# Shaping a minibinder for RecX, swap by swap

RecX is a bacterial protein that regulates the recombinase RecA. Our target comes from Pseudomonadota, and the site is a mostly helical surface where arginines mingle with leucines and alanines.

Target sequence: MRRSEASVPEAASGEAGPPDAAGLAERSARAGALRLLARREHSADELRRKLLAKGHPAQAVDRALDHLREKRLLSDERFVAAFVQQHAGRGQGPVRIRAALRTRGVADETVERALQTAGVDWEALARGVRQRKFGAVPAQGLTERAKQARFLQYRGFSAEQIRAALAGGAIEDGDIEWD

Starting minibinder, 72 residues: DRFERRLMILLYYYFELKERRRDDDDDDDDDEFRAFRRQFRRLIRRARRNRPSAAPLLEEFFRRNGDDDDDD

Computed backbone of the complex, before any changes:
Amino acid sequence: MRRSEASVPEAASGEAGPPDAAGLAERSARAGALRLLARREHSADELRRKLLAKGHPAQAVDRALDHLREKRLLSDERFVAAFVQQHAGRGQGPVRIRAALRTRGVADETVERALQTAGVDWEALARGVRQRKFGAVPAQGLTERAKQARFLQYRGFSAEQIRAALAGGAIEDGDIEWD
Amino acid sequence: DRFERRLMILLYYYFELKERRRDDDDDDDDDEFRAFRRQFRRLIRRARRNRPSAAPLLEEFFRRNGDDDDDD
Repeated sequence: MRRSEASVPEAASGEAGPPDAAGLAERSARAGALRLLARREHSADELRRKLLAKGHPAQAVDRALDHLREKRLLSDERFVAAFVQQHAGRGQGPVRIRAALRTRGVADETVERALQTAGVDWEALARGVRQRKFGAVPAQGLTERAKQARFLQYRGFSAEQIRAALAGGAIEDGDIEWD
Repeated sequence: DRFERRLMILLYYYFELKERRRDDDDDDDDDEFRAFRRQFRRLIRRARRNRPSAAPLLEEFFRRNGDDDDDD
């Protein structure tokens, strides 16, 4: 039994004994992270940036975030999945969602995977958003189609999704574009 | 699952704050406990509507550990 080390004269376990400066810093960063997570989900990068901005040391932040991942209280995959569902439910398209997640520091591959696996038919969503704004009648003529395309672009749909939403099925647009 | 996750976050937050108070006499901890209590009361209100079997347990925990009138 190697309990004769002078570094443990108080017989406290390593983490349960007198805290060193690194342990205190990690605990402080962890409390700050938990306070933020209590309000809403965050990406790991967003938490990291906020905690660094508050003055927590980088190593302490990284250890605190690793701990929270182990406890499954922090998950980029869960954050992104919920974000996609919520914003699609508000009628936002994938271009706008991708941009918003990028500002929250989520890796592009994680975002793309979440958009693909969300179970959202983005073309059907674009058609629904169009119908709610403009009514069930398909856009007639180039001016009206341009107006509706601009609205759908603002909502964050891709050019392909917009073209699909404007096609409507009621009138084939290939011949009408001349009109 | 979302409710349970928020409960766990608040419980971990509480234990971190309690451990810090035992090691430190800093008055700034009162603001942290006030934030905790506010969030926990919100969780209880949600439980009363959506999880009536859990609400009494959360109320009891809060009464014994978090409900402190000196903050009001």

The binder lays its first helix along the site, from target Arg27 to Glu41, with its second helix reaching target Arg35. Each candidate makes one or more swaps in the current lead, the best binder so far. All structures and binding outcomes here are computed predictions, not measurements.

## 1. Glu16 to Arg

Binder Glu16, on the first helix, forms a salt bridge with target Arg30. Benchmarked against the starting design, the Arg variant ranks far lower for predicted binding.

The model cannot place it reliably. Reversing the charge probably turns attraction to target Arg30 into repulsion.

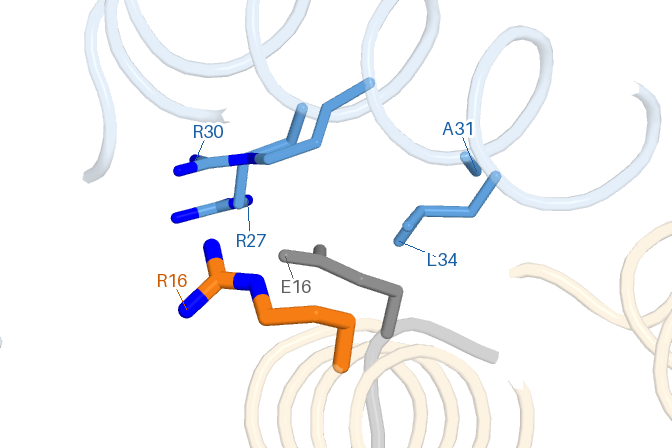
Glu16 to Arg near target Arg27, Arg30, Ala31 and Leu34, with the old side chain gray, the new one orange and target residues blue. Throughout, dashed lines are the polar contacts of just the one model drawn; some don't hold up in repeat predictions, and the text doesn't count them.

## 2. Arg20 to Phe

One turn along, binder Arg20 only grazes target Ser28 and Ala31. The Phe mutant is expected to bind far less avidly than the starting design.

No dependable binding mode emerges. A rigid aromatic ring may fit poorly here, though there are no contacts to confirm it.

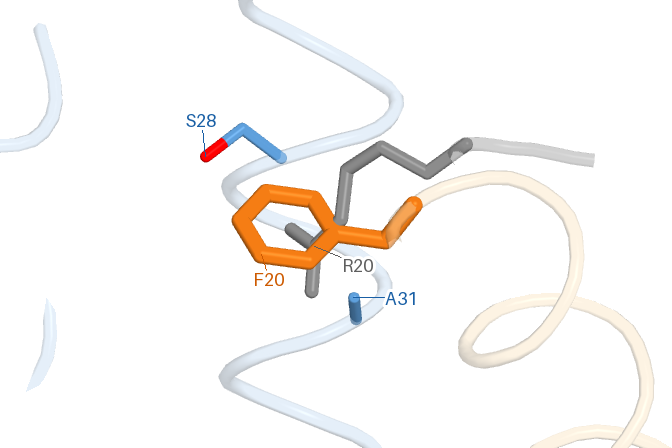
Arg20 to Phe beside target Ser28 and Ala31.

## 3. Arg6 to Phe, Tyr12 to Trp, Tyr13 to His, Glu16 to Ala

Binder Arg6 hydrogen-bonds to the backbone of target Ala38 and Arg39. Tyr12 rests on target Leu34, Leu73 and Lys71, hydrogen-bonding to the last. Tyr13 covers target Leu34 and Arg35, and Glu16 pairs with target Arg30. With these swaps, predicted affinity falls steeply.

The binder's placement becomes uncertain. So much interface chemistry changes at once that no single swap can be blamed.

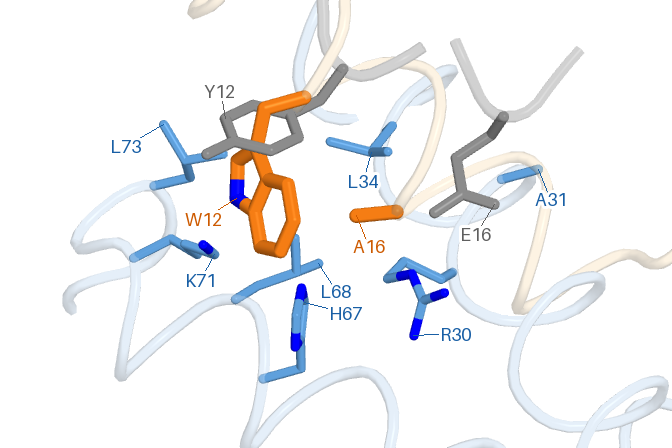
Tyr12 to Trp and Glu16 to Ala, overlaid on the earlier pose, near target Arg30, Leu34, Lys71 and Leu73.

## 4. Arg20 to Leu

Binder Arg20 still sits at the fringe of target Ser28 and Ala31. Under the swap to Leu, predicted affinity goes up sharply, making this the current lead.

Leu20 nestles against target Arg27 and Ser28, and the salt bridge to target Arg27 passes from binder Asp23 to Glu16. Removing a positive charge beside that arginine may help, but Phe did so too. The likely difference is shape: leucine is smaller and more adaptable.

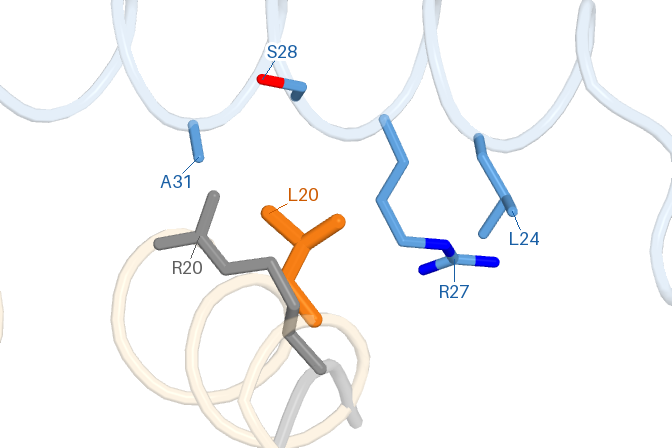
Arg20 to Leu among target Leu24, Arg27, Ser28 and Ala31.

## 5. Arg2 to Glu, Met8 to Arg, Asp28 to Ala, Asp67 to Gly

Binder Met8 brushes target Leu73, while Arg2 and the loop residues Asp28 and Asp67 make no lasting contact. Against the current lead, this variant ranks higher for predicted binding, and all its swaps carry forward.

Arg8 lies against target Leu73 and hydrogen-bonds to the backbone of target Lys71. Binder Arg5 trades its salt bridge with target Glu41, and its uneasy closeness to target Arg78, for a hydrogen bond to target Leu37's backbone and packing against target Arg40 and Glu41. Arg8 is a plausible contributor, but its effect is not isolated.

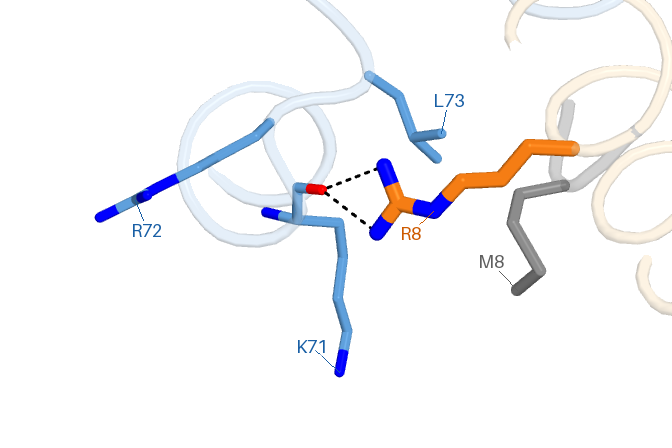
Met8 to Arg beside target Lys71, Arg72 and Leu73.

## 6. Arg8 to Met, Leu10 to Ile, Leu20 to Asp, Arg21 to Asp

Binder Arg8 engages target Lys71 and Leu73, Leu10 meets target Ala38, Leu20 meets target Arg27 and Ser28, and Arg21 is free. This mutant should bind far less avidly, the model predicts.

It finds no convincing fit. Losing the Arg8 and Leu20 contacts could each play a part.

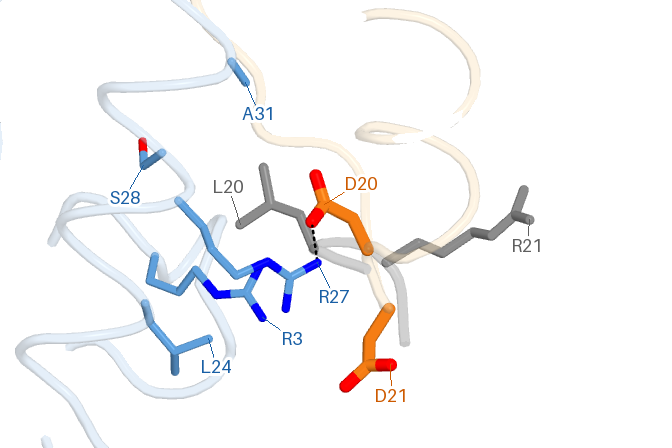
Leu20 to Asp and Arg21 to Asp near target Leu24, Arg27, Ser28 and Ala31.

## 7. Arg6 to Leu

Binder Arg6 now hydrogen-bonds to the backbone of target Arg39. With Leu there, computed affinity falls a long way.

Leu6 touches target Ala38, but the binder moves, and its Arg5, Leu10 and Asp23 all lose packing. Leucine's side chain cannot donate a hydrogen bond, so the swap probably removes an anchor.

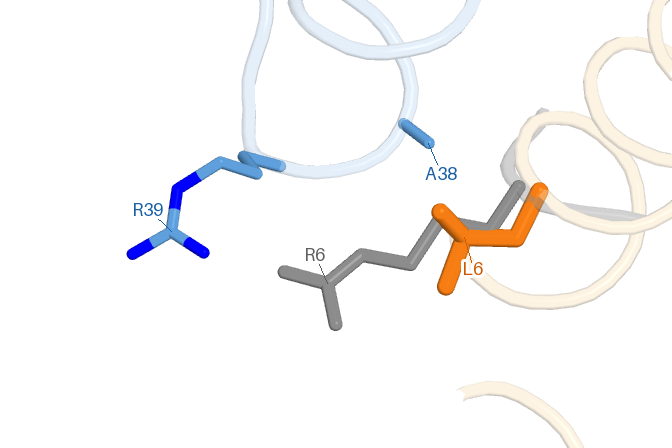
Arg6 to Leu beside target Ala38 and Arg39.

## 8. Arg38 to Ala

Binder Arg38, on the second helix, has no persistent partner on the target. Under this swap, predicted affinity holds about steady, and the current lead stays.

Alanine stays clear of the target too, suggesting the position matters little to the interface.

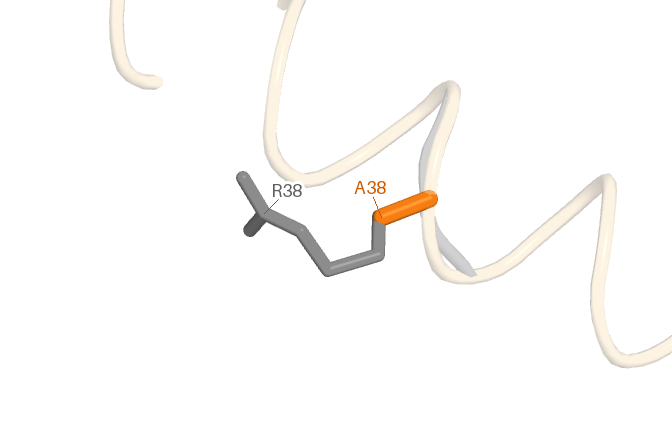
Arg38 to Ala, with the old binder overlaid on the new pose and no target residue close enough to draw.

## 9. Arg6 to Leu, Tyr13 to Leu, Leu20 to Ala, Gln39 to Leu

Binder Arg6 holds target Arg39's backbone, Tyr13 covers target Ala31, Leu34 and Arg35, and Leu20 meets target Arg27 and Ser28. Gln39, on the second helix, skims target Arg35, Ala38 and Arg39. Set against the current lead, the variant ranks far lower for predicted binding.

Leu13 keeps tyrosine's partners and Leu39 remains marginal. Leu6 gives up the hydrogen bond and Ala20 loses touch with the target, both plausible costs.

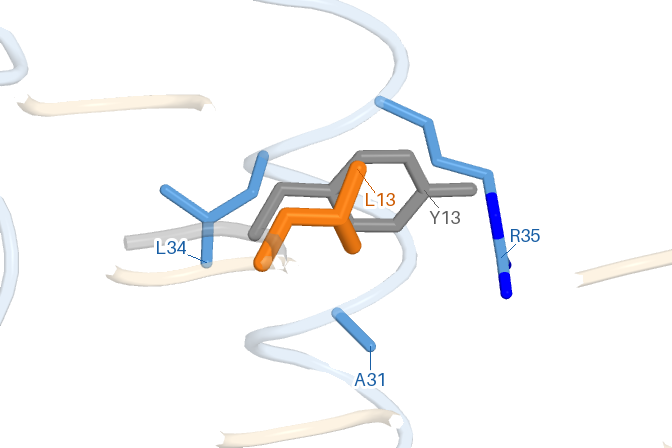
Tyr13 to Leu against target Ala31, Leu34 and Arg35.

## 10. Leu20 to Ala

Here binder Leu20, which leans on target Arg27 and Ser28, changes alone. The Ala mutant is expected to bind less avidly than the current lead.

Ala20 scarcely reaches target Arg27, and binder Glu16 and Glu19 let go of that arginine. A new hydrogen bond from binder Tyr12 to target His67 does not compensate. Alanine seems too short for the spot.

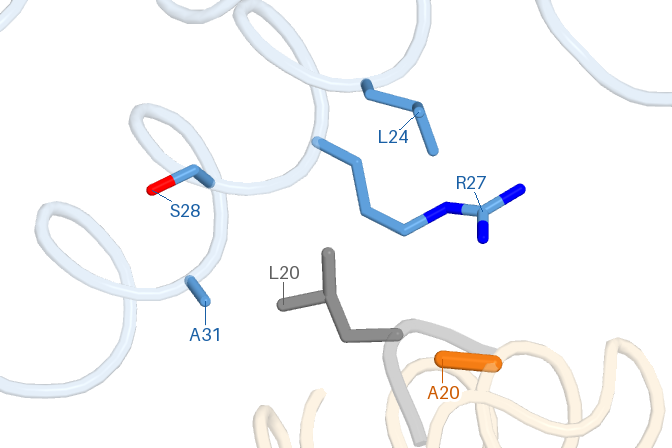
Leu20 to Ala among target Leu24, Arg27, Ser28 and Ala31.

## 11. Arg8 to Leu, Tyr13 to Gln, Phe15 to Trp, Leu20 to Tyr

Binder Arg8 engages target Lys71 and Leu73, and Tyr13 spans target Ala31, Leu34 and Arg35. Phe15 grazes target Arg27, while Leu20 sits against it and target Ser28. With these swaps, modelled affinity drops steeply.

Tyr20 hydrogen-bonds to target Arg27 and Arg30, but binder Glu16 loses its salt bridge to the former. Leu8 forfeits the backbone bond, Gln13 retains only target Leu34, and Trp15 has no partner. The losses apparently outweigh the gains.

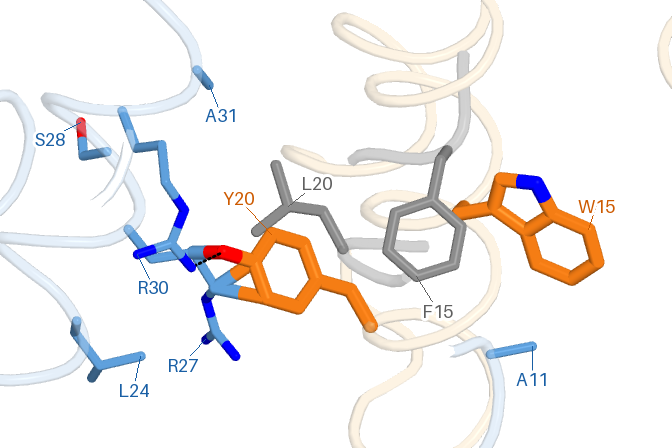
Leu20 to Tyr and Phe15 to Trp near target Arg27, Ser28, Arg30 and Ala31.

## 12. Gln39 to Leu

Binder Gln39 only skims target Arg35, Ala38 and Arg39. Under the swap to Leu, predicted affinity goes down sharply.

Leu39 keeps no hold on the target, the binder repositions, and its Glu32 loses the salt bridge to target Arg35. Glutamine may help seat the second helix, though its light contacts hardly explain so large an effect.

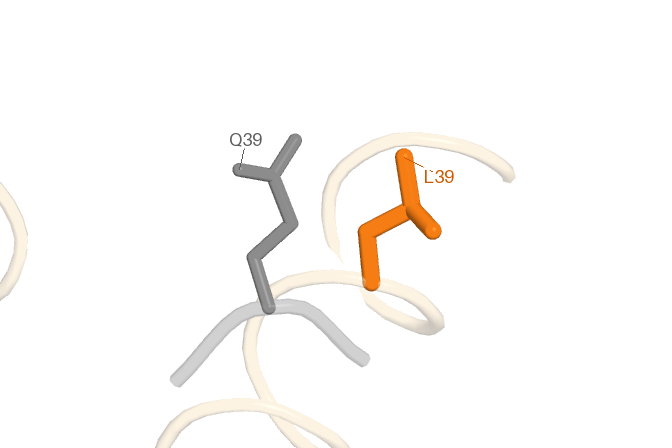
Gln39 to Leu, with the old binder overlaid on the new pose and no target residue close enough to draw.

## 13. Leu10 to Ile, Phe15 to Val, Leu20 to Met, Asp23 to Met

Binder Leu10 meets target Ala38, Phe15 grazes target Arg27, Leu20 meets target Arg27 and Ser28, and Asp23 touches target Leu24. Compared with the current lead, the variant ranks lower for predicted binding.

In an altered pose, both methionines reach target Leu24, and Val15 finds target Pro9 and Ala11. But Ile10 draws back from target Ala38, and binder Arg8 loses its backbone bond. Extra nonpolar contact seems not to repay those losses.

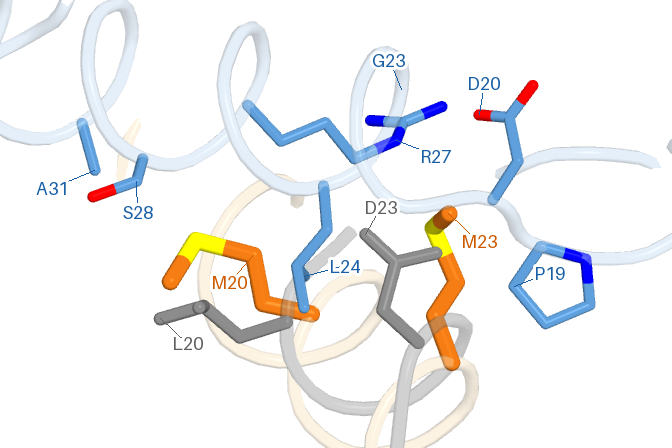
Leu20 to Met and Asp23 to Met, with the old binder overlaid on the new pose, near target Pro19, Leu24, Arg27 and Ser28.

## 14. Tyr12 to Phe

In the current lead, binder Tyr12 rests on target Leu34 and Leu73. The Phe mutant is predicted to bind about as avidly, and is not carried forward.

Phe12 keeps both leucines and adds target Pro9. The ring appears to do the work, with the hydroxyl dispensable.

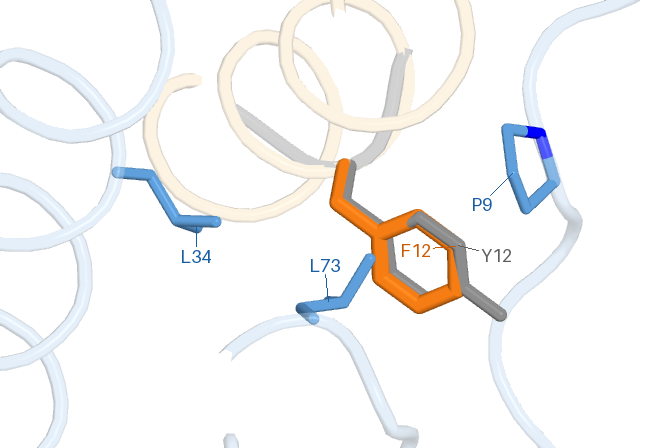
Tyr12 to Phe, with the old binder overlaid on the new pose, beside target Pro9, Leu34 and Leu73.

## 15. Arg6 to Leu, Leu11 to Lys, Tyr13 to Leu, Gln39 to Leu

Binder Arg6 bonds to target Arg39's backbone, Leu11 is free, Tyr13 covers target Ala31, Leu34 and Arg35, and Gln39 skims target Arg35, Ala38 and Arg39. With these swaps, predicted affinity falls.

Leu6 and Leu39 settle on target Ala38, which binder Leu10 leaves. Leu13 keeps tyrosine's partners, and Lys11 brushes target Glu5. The drop is milder than with Leu6 or Leu39 alone, so these effects do not simply add.

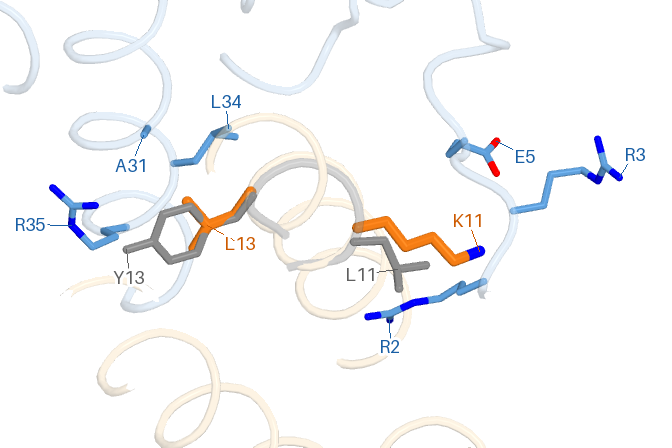
Tyr13 to Leu and Leu11 to Lys, with the old binder overlaid on the new pose, near target Glu5, Ala31, Leu34 and Arg35.

## 16. Gln39 to Asn

Binder Gln39 lies at the edge of target Arg35, Ala38 and Arg39. Under the swap to Asn, computed affinity goes down sharply.

The shorter amide loses touch with the target, although binder Arg6 and Tyr13 gain hydrogen bonds. Given the Leu result, both length and polarity may matter, but the contacts leave this unexplained.

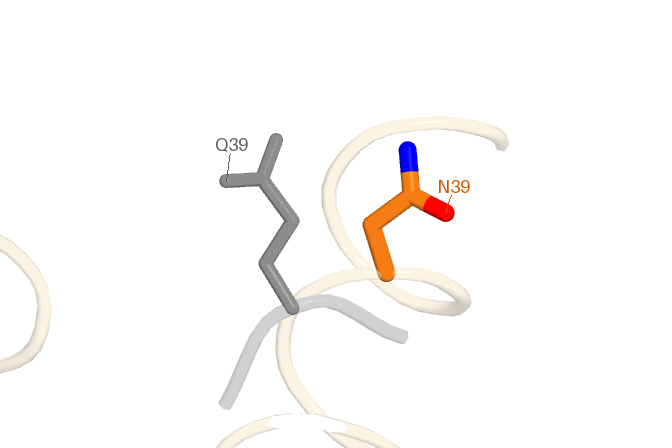
Gln39 to Asn, with the old binder overlaid on the new pose and no target residue close enough to draw.

## What RecX wants from a binder

The overall best is candidate 5, which carries Glu2, Arg8, Leu20, Ala28 and Gly67. It is predicted to bind far better than the start, with a confidently modelled interface.

Final sequence: DEFERRLRILLYYYFELKELRRDDDDDADDDEFRAFRRQFRRLIRRARRNRPSAAPLLEEFFRRNGGDDDDD

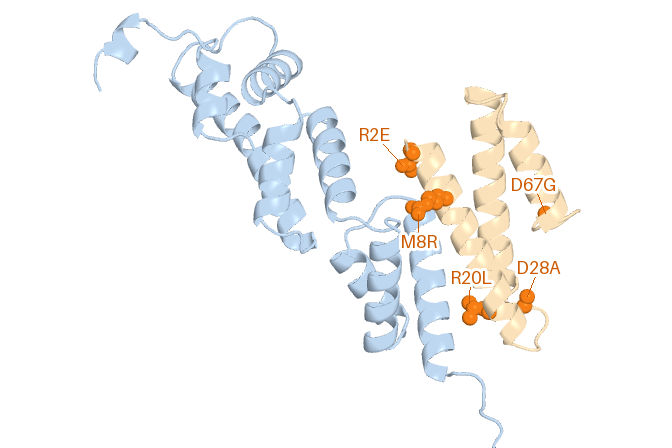
The final complex, with the target pale blue, the binder pale orange and side chains that differ from the start as orange spheres.

The predictions favor a nonpolar middle on the binder's first helix: Ile9, Leu10, an aromatic ring at 12 and Tyr13, together covering target Ala31, Leu34, Leu37, Ala38 and Leu73. At one end, binder Arg5, Arg6 and Arg8 hydrogen-bond to the target's backbone, with the clearest evidence for Arg6. At the other, Glu16 pairs with target Arg27 and Arg30, and a medium-sized aliphatic Leu20 fits against target Arg27 and Ser28. On the second helix, Glu32 pairs with target Arg35, and Gln39 is best left alone.

The predictions disfavor a positive charge at binder position 16, Arg, Phe or Ala at 20, Leu at 6, and Leu or Asn at 39.